# Designing a minibinder for a MobA-like protein

The target is a MobA-like NTP transferase domain-containing protein from Cohnella pontilimi, possibly a single domain of the full protein. Its binding site combines a β-strand with neighbouring loops and helices, and the binder is a 63-residue miniprotein.

Target sequence: MYGFICPWTIQGESLMKTVAIYLAAGMSSRMGRDKLSLPTKAGPVGGLAFAEVIRSKVEHILVITRTETVPGWMPERFTKQPEAARWTQITCRHAWKGQAHSISEGILQAELRGAEAVLILLADQPLVSEKMINAALEIFEDPAEPATDIVITSYNGIYAPPVVFSEKLFSDLLKLKGDEGAKSIIHRHERKRILTADPRNLLDIDNEEDYRRLLEITGG

Starting binder: MKRLRIYIIEGPDGDYWELELVDDDDDVLSNPLFFDYGNLLEYIAALARRNGSPITVRRRRRR

Structure prediction before any mutation:
Amino acid sequence: MYGFICPWTIQGESLMKTVAIYLAAGMSSRMGRDKLSLPTKAGPVGGLAFAEVIRSKVEHILVITRTETVPGWMPERFTKQPEAARWTQITCRHAWKGQAHSISEGILQAELRGAEAVLILLADQPLVSEKMINAALEIFEDPAEPATDIVITSYNGIYAPPVVFSEKLFSDLLKLKGDEGAKSIIHRHERKRILTADPRNLLDIDNEEDYRRLLEITGG
Amino acid sequence: MKRLRIYIIEGPDGDYWELELVDDDDDVLSNPLFFDYGNLLEYIAALARRNGSPITVRRRRRR
């Protein structure tokens, strides 16, 4: 059973300028090969959640990569209009120094675009859905809770991306170092809201067992 | 002084663009890739607004 649908009907329109940061610059050291290019029945691993975020209510998508070449996992249809307008690829030249550098690059580019919030997603979480993304945005933009700074996804009490951060936190995100993710900021921040999700939607692909689970879930 | 280098790349579905924003030492400060001309123009405009003056632009074709 996937997440939940908010019964408070905001007519599906975004109230804020939120830019998605699609983190795709991570190392694949545990699998010994490019995990984002691994095939599934529905396409390469790295393209599955990307297809969901491209359909979501985000204003724009910043794809953070290790190199300046188009990733092999990028579905060819998304380099054509109208989808080509939905995203920009950003090479993070310091991605080898850790995830904090990929996040920092995304934040800087989101600021340049005038973003009021960012949604951080991982390319190795292929089962994140459009519904989850839009639900997180609706919680963040809820006018009844204007003090919300973070919306974080959770399963069984464990926090994981997708996560929405208010622009108020961009300076803190820019201070992250090394392989440090945003987890420390999320745990200490008091003005956060939680989106409960099915753990199957948050499966991340780190090893061969994870990939086999993905194939079982997706039928191939 | 920041400089913007624009590379036009021929792809299977038409041209796309790689940009390098560089400093005086040719260190790359930002390296976006665009498949949409509108996104390219918006990026350049945003850089100009942030710097308060035009960034020097040089056009190059790869290969």
């Amino acid at each position: 059973m996937y997440g939940f649908i908010c019964p408070w009907t905001i007519q599906g329109e975004s109230l804020m300028k939120t830019v998605a940061i699609y983190l795709a610059a991570g190392m694949s050291s545990r699998m010994g090969r490019d995990k984002l290019s691994l095939p599934t029945k529905a396409g390469p691993v790295g393209g599955l959640a990307f297809a969901e975020v491209i359909r979501s209510k985000v204003e724009h998508i910043l794809v953070i990569t290790r190199t300046e070449t188009v990733p092999g996992w990028m579905p060819e249809r998304f380099t054509k209009q109208p989808e080509a307008a939905r995203w920009t690829q950003i090479t993070c030249r310091h991605a080898w120094k850790g995830q904090a550098h990929s996040i920092s690059e995304g934040i800087l580019q989101a600021e340049l675009r005038g973003a009021e919030a960012v949604l951080i997603l991982l390319a190795d979480q292929p089962l994140v859905s459009e519904k989850m993304i839009n639900a997180a945005l609706e919680i963040f933009e809820d006018p009844a809770e204007p003090a919300t700074d973070i919306v974080i996804t959770s399963y069984n009490g464990i926090y994981a991306p997708p996560v929405v951060f208010s622009e108020k936190l961009f300076s803190d995100l820019l201070k992250l170092k090394g392989d440090e993710g945003a987890k420390s900021i999320i745990h200490r921040h008091e003005r956060k809201r939680i989106l409960t999700a099915d753990p199957r939607n948050l499966l991340d692909i780190d090893n061969e067992e994870d990939y086999r689970r993905l194939l079982e879930i997706t039928g191939g | 002084m920041k400089r913007l280098r624009i590379y036009i790349i021929e792809g299977p579905d038409g041209d796309y663009w790689e940009l390098e924003l560089v400093d005086d030492d040719d260190d790359v400060l930002s390296n976006p890739l665009f498949f949409d001309y509108g996104n390219l123009l918006e990026y350049i405009a945003a850089l100009a607004r942030r710097n308060g003056s035009p960034i020097t632009v040089r056009r190059r074709r790869r290969r």

All structures and binding outcomes here are computational estimates, and none has been measured. Each round mutates the best design so far, called the parent, and is judged against it.

## The binder's third strand and outlying positions

Round 1. What outcome do you predict for F34Q on complex formation with the target?

Prediction: Complex formation is strongly disfavoured. In the parent, the binder's Phe34, on its third strand, rests against the target's Thr88. With glutamine, the model finds no reliable placement for the binder. A flat, nonpolar ring probably covers this surface better than a flexible amide does.

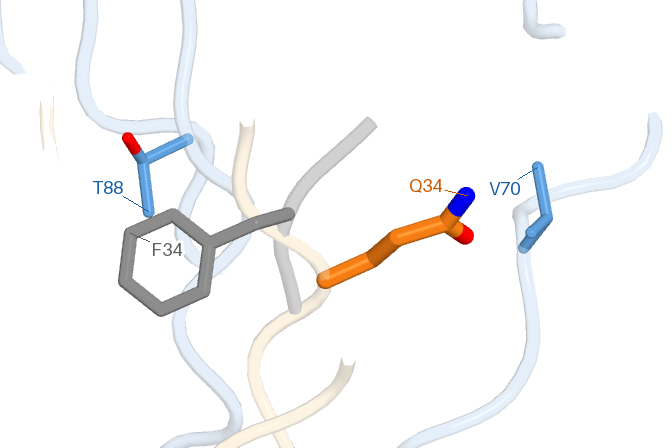
F34Q laid onto the parent's pose near Val70 and Thr88, with the old side chain gray, the new one orange and target residues blue. Only one of the repeated predictions is pictured each time, with dashes for its possible hydrogen bonds; the text counts only contacts that most of the models share.

Round 2. Would you expect R58E to destabilise the binder–target complex?

Prediction: No, the complex is likely stabilised. Position 58, on the binder's fourth strand, has no lasting contact with the target as either arginine or glutamate, so contacts do not explain the gain. R58E is carried forward.

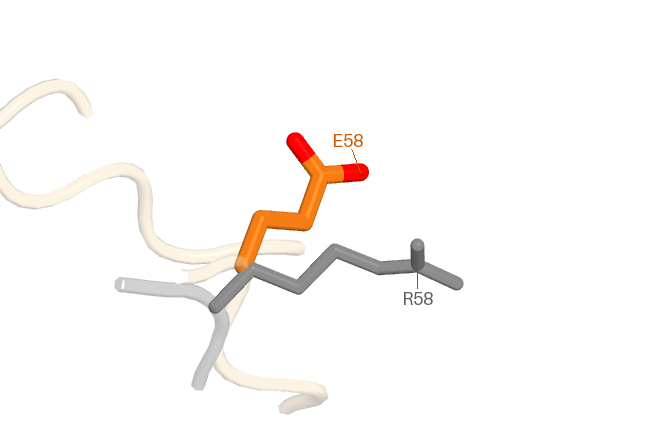
R58E, with no target residue near enough to be drawn.

Round 3. Hypothetically, would D13N, R50Q and R63M together make this binder worse or better?

Prediction: Neither, by any clear margin. The binder's loop residue Asp13 forms a salt bridge with the target's Lys80 but lies near the like-charged Glu76. Asparagine removes both attraction and repulsion, which may cancel, and hydrogen-bonds to the target's Thr79. The binder's Gln50 touches the target's Leu112 as arginine did, while Met63 loses only a glancing contact with the target's Glu68. The parent stays.

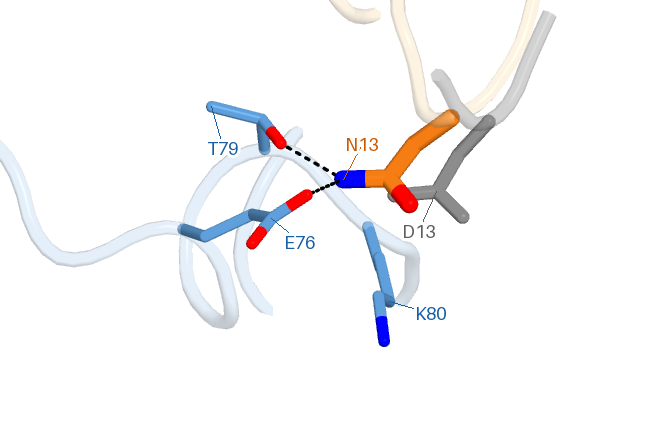
D13N beside the target's Glu76, Thr79 and Lys80.

Round 4. Could P32I and L33Q cost the binder some of its grip?

Prediction: No, the modelled grip tightens. The binder's Pro32 only grazes the target's strand, whereas isoleucine, a residue well suited to β-strands, settles against the target's Ile90. The binder's Gln33 keeps leucine's backbone pairing with the target's Gln89, adds hydrogen bonds to Gln89 and Thr91, and reaches Glu68.

Elsewhere, the binder's Tyr43 gains a hydrogen bond to the target's Gln109, and its Asp13 trades the Lys80 salt bridge for a backbone hydrogen bond. Either mutation could account for the gain, and both are carried forward.

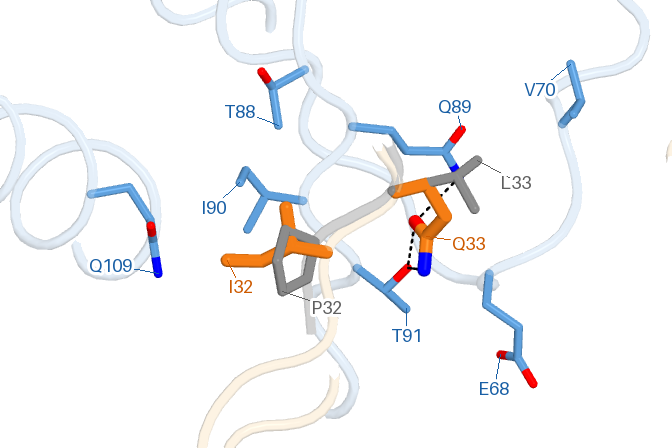
P32I and L33Q along the target's Thr88 to Thr91, with Glu68 nearby.

## The binder's helix and the stretch leading into it

Round 5. Predict the outcome of D36V and Y43S on complex formation.

Prediction: Complex formation is strongly disfavoured, and no dependable pose emerges. The binder's loop residue Asp36 hydrogen-bonds to the target's Gln81, which a valine side chain cannot do. Its helical Tyr43 lies across the target's Gln109, Leu112 and Arg113, a span too wide for serine. Either loss could be responsible.

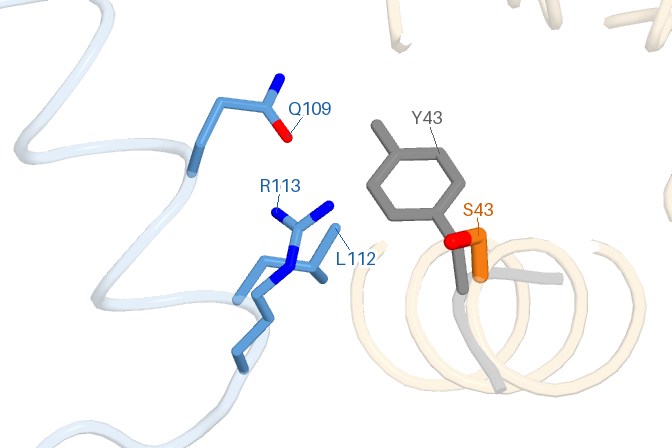
Y43S laid onto the parent's pose beside the target's Gln109, Leu112 and Arg113.

Round 6. Would you expect D36S to destabilise the complex?

Prediction: No, stability likely stays about the same. Like aspartate, the binder's Ser36 hydrogen-bonds to the target's Gln81 and touches Ala85. The binder's Asn39 also gains a hydrogen bond to the backbone of the target's Trp87. A small polar group seems sufficient at position 36, even without a charge. The parent stays.

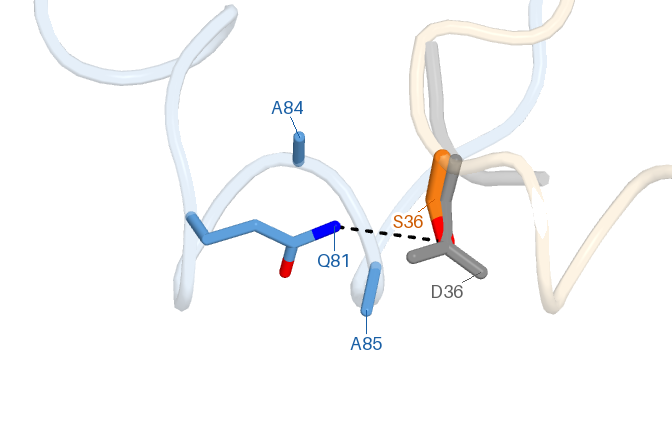
D36S near the target's Gln81, Ala84 and Ala85.

Round 7. Hypothetically, would E18M, F34Q and A46L make binding worse or better?

Prediction: Worse. On the binder's second strand, Met18 touches the target's Glu68 as glutamate did. In the helix, Leu46 extends alanine's contact with the target's Leu112 to Arg113, while the binder's Tyr43 lies less closely against the target's Gln109. The binder's Gln34 now has a pose and hydrogen-bonds to the target's Thr88. Given round 1, losing the phenylalanine is the likeliest cause of the decline.

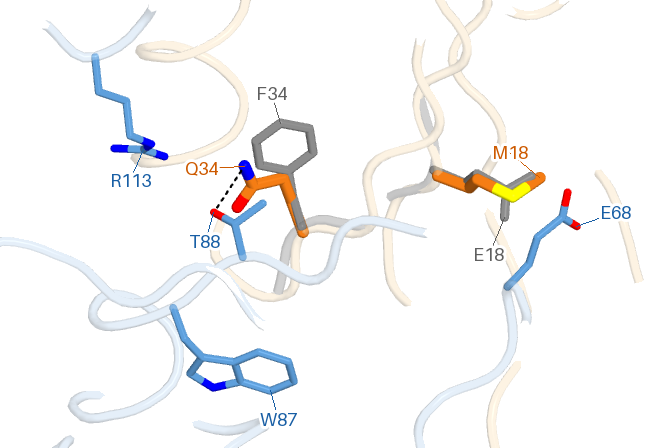
F34Q and E18M with the target's Glu68, Trp87, Thr88 and Arg113.

Round 8. Could Q33D and N39H cost the binder some of its grip?

Prediction: Yes, the modelled grip loosens greatly, leaving no trustworthy pose. Aspartate shortens the binder's Gln33, which reaches the target's Gln89 and Thr91, and would put a negative charge near Glu68. Histidine is bulkier than the binder's Asn39 and may not reproduce its hydrogen bond to the backbone of the target's Ala85. The two effects cannot be separated.

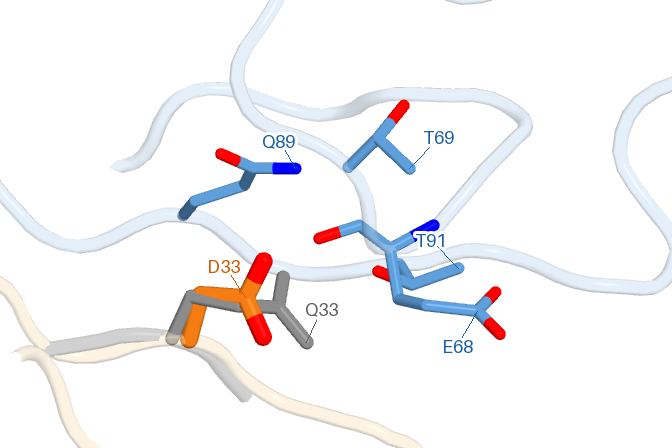
Q33D laid onto the parent's pose among the target's Glu68, Thr69, Gln89 and Thr91.

## The target's Val70, Thr79 and Trp87

Round 9. Predict how S30D, N31W and F35T affect complex formation.

Prediction: It is strongly disfavoured, and the binder cannot be placed with confidence. The binder's Ser30 skims the target's Glu105 and Gln109, where aspartate could meet repulsion. Its Asn31 pairs backbones with the target's Thr91, and tryptophan might crowd that pairing. Its loop residue Phe35 nestles against the target's Val70, Thr79 and Trp87, a largely nonpolar patch that threonine would probably underfill. Any of these could contribute.

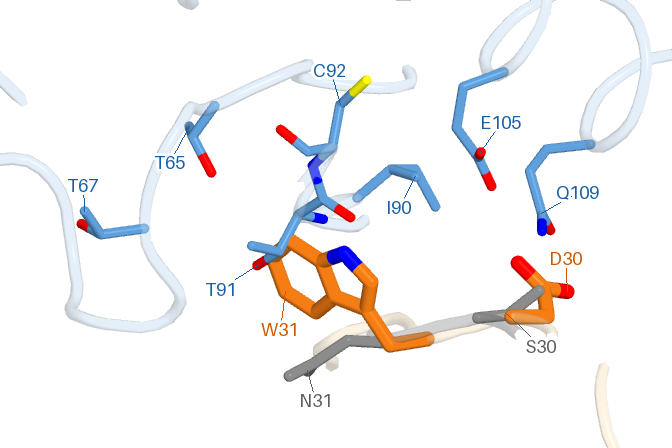
N31W and S30D laid onto the parent's pose near the target's Ile90, Thr91, Glu105 and Gln109.

Round 10. Would you expect Y16H and F35A to destabilise the complex?

Prediction: Yes, it is likely destabilised severely, with no credible pose. The binder's Tyr16, on the second strand, and Phe35 both touch the target's Val70. Histidine is smaller and more polar than tyrosine, and alanine has no ring, so together they probably uncover this patch.

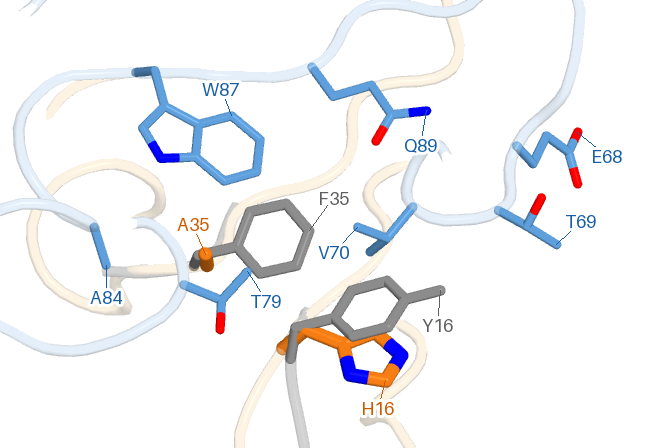
F35A and Y16H around the target's Val70, Thr79 and Trp87.

Round 11. Hypothetically, would I32V, F35R and R50F make binding worse or better?

Prediction: Much worse. The binder's Val32 still touches the target's Ile90. Its Arg35 keeps contact with the target's Thr79 and Trp87 but loses Val70, and brings a charge into nonpolar surroundings. Its Phe50 meets the target's Leu112 but lacks the hydrogen bond that Arg50 makes to the target's Glu111 backbone. Position 35 is a plausible cause, though it is not isolated.

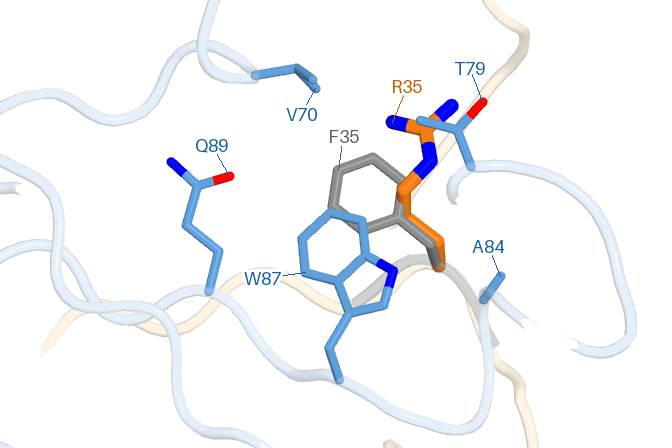
F35R facing the target's Val70, Thr79 and Trp87.

Round 12. Could D13E, F35M and L47V cost the binder some of its grip?

Prediction: Yes, the modelled grip loosens sharply. The binder's Glu13 stays near the target's Glu76 and loses the backbone hydrogen bond with Lys80. Its Met35 touches the target's Val70, Ala84 and Trp87 but misses Thr79. In the binder's helix, Val47 scarcely reaches the target's Leu112, which leucine contacted, and Tyr43 loses hold of the target's Gln109. The cost may be spread across loop and helix.

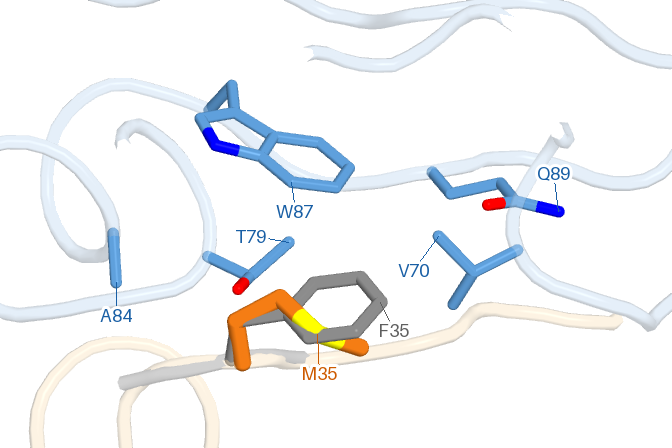
F35M among the target's Val70, Thr79, Ala84 and Trp87.

Round 13. Predict the outcome of D13E and F35W on complex formation.

Prediction: Complex formation is disfavoured. The binder's Glu13 keeps aspartate's contact with the target's Glu76 and its backbone bond with Lys80. Its Trp35 touches the target's Val70, Thr79 and Trp87, just as phenylalanine does, so contacts do not explain the decline. The milder loss compared with other position 35 variants suggests that an aromatic ring helps, although their accompanying mutations differ.

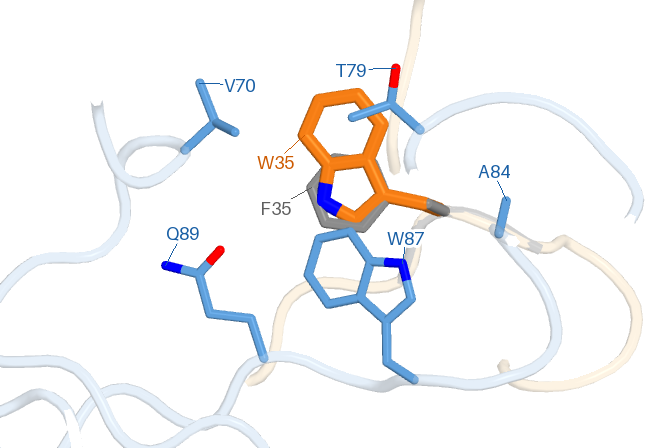
F35W against the target's Val70, Thr79 and Trp87.

## Around the target's Glu68

Round 14. Would you expect E18R, S30A and A46L to destabilise the complex?

Prediction: No, the complex is likely stabilised. The binder's Glu18 places an acid against the target's Glu68, whereas arginine forms a salt bridge with it and hydrogen-bonds to its backbone. The binder's Ala30 remains marginal, like serine, and Leu46 again covers the target's Leu112 and Arg113.

The binder's Asn31 gains a hydrogen bond to the target's Glu68, its Gln33 loses one to Gln89, and its Arg50 switches from the backbone of Glu111 to that of Leu112. Charge pairing is an appealing explanation, but no mutation is isolated. All three are carried forward.

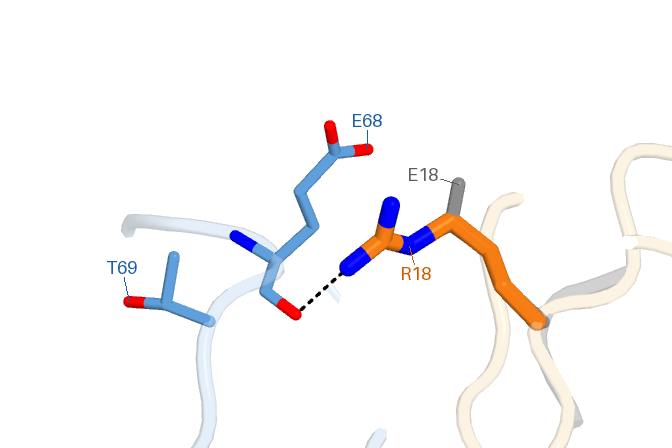
E18R beside the target's Glu68 and Thr69.

Round 15. Hypothetically, would N31D and D36S make binding worse or better?

Prediction: Neither better nor worse. The binder's Asp31 keeps the backbone pairing with the target's Thr91 and gains a salt bridge with Arg93. However, it replaces asparagine's hydrogen bond to the target's Glu68 with a like-charge encounter, so the effects may offset. The binder's Ser36 again preserves the bond to the target's Gln81. The parent stays.

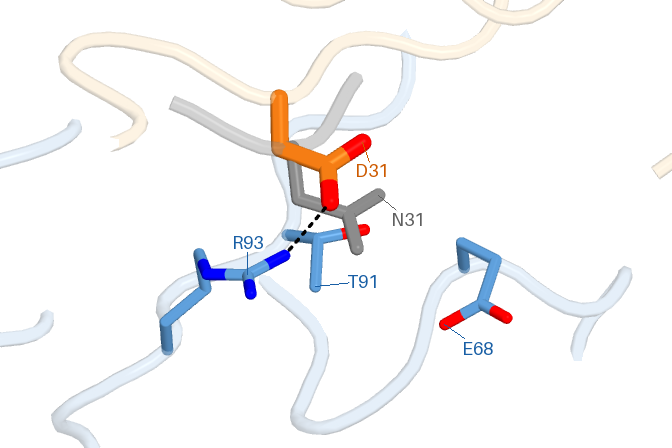
N31D among the target's Glu68, Thr91 and Arg93.

## The whole interface

The best design comes from round 14 and carries E18R, S30A, P32I, L33Q, A46L and R58E. It is predicted to bind far better than the starting binder, with a confidently modelled interface.

Final binder: MKRLRIYIIEGPDGDYWRLELVDDDDDVLANIQFFDYGNLLEYIALLARRNGSPITVERRRRR

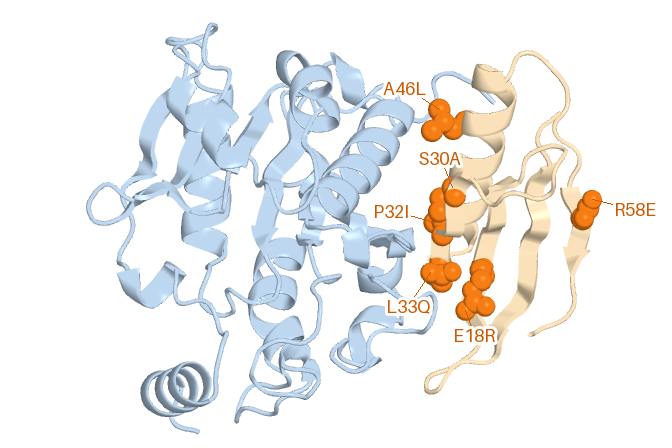
The final complex, with the target pale blue, the binder pale orange and side chains that differ from the start as orange spheres.

The predictions favour a binder strand that pairs with the target's Gln89 and Thr91 through positions 33 and 31. Along it, they favour a branched nonpolar residue at 32 against the target's Ile90, glutamine at 33, and phenylalanine at 34 over the target's Thr88. The binder's Phe35 and Tyr16 cover the patch around the target's Val70, and every design replacing Phe35 fares worse, though always with other mutations present.

In the binder's helix, the favoured combination is Asn39 at the backbone of the target's Ala85, with Tyr43, Leu46, Leu47 and Arg50 around the target's Leu112. Binder position 36 accepts aspartate or serine as a partner for the target's Gln81, and arginine at 18 complements the target's Glu68. The predictions argue for avoiding smaller or more polar replacements for the binder's interface aromatics, and for caution with new acids near the target's Glu68.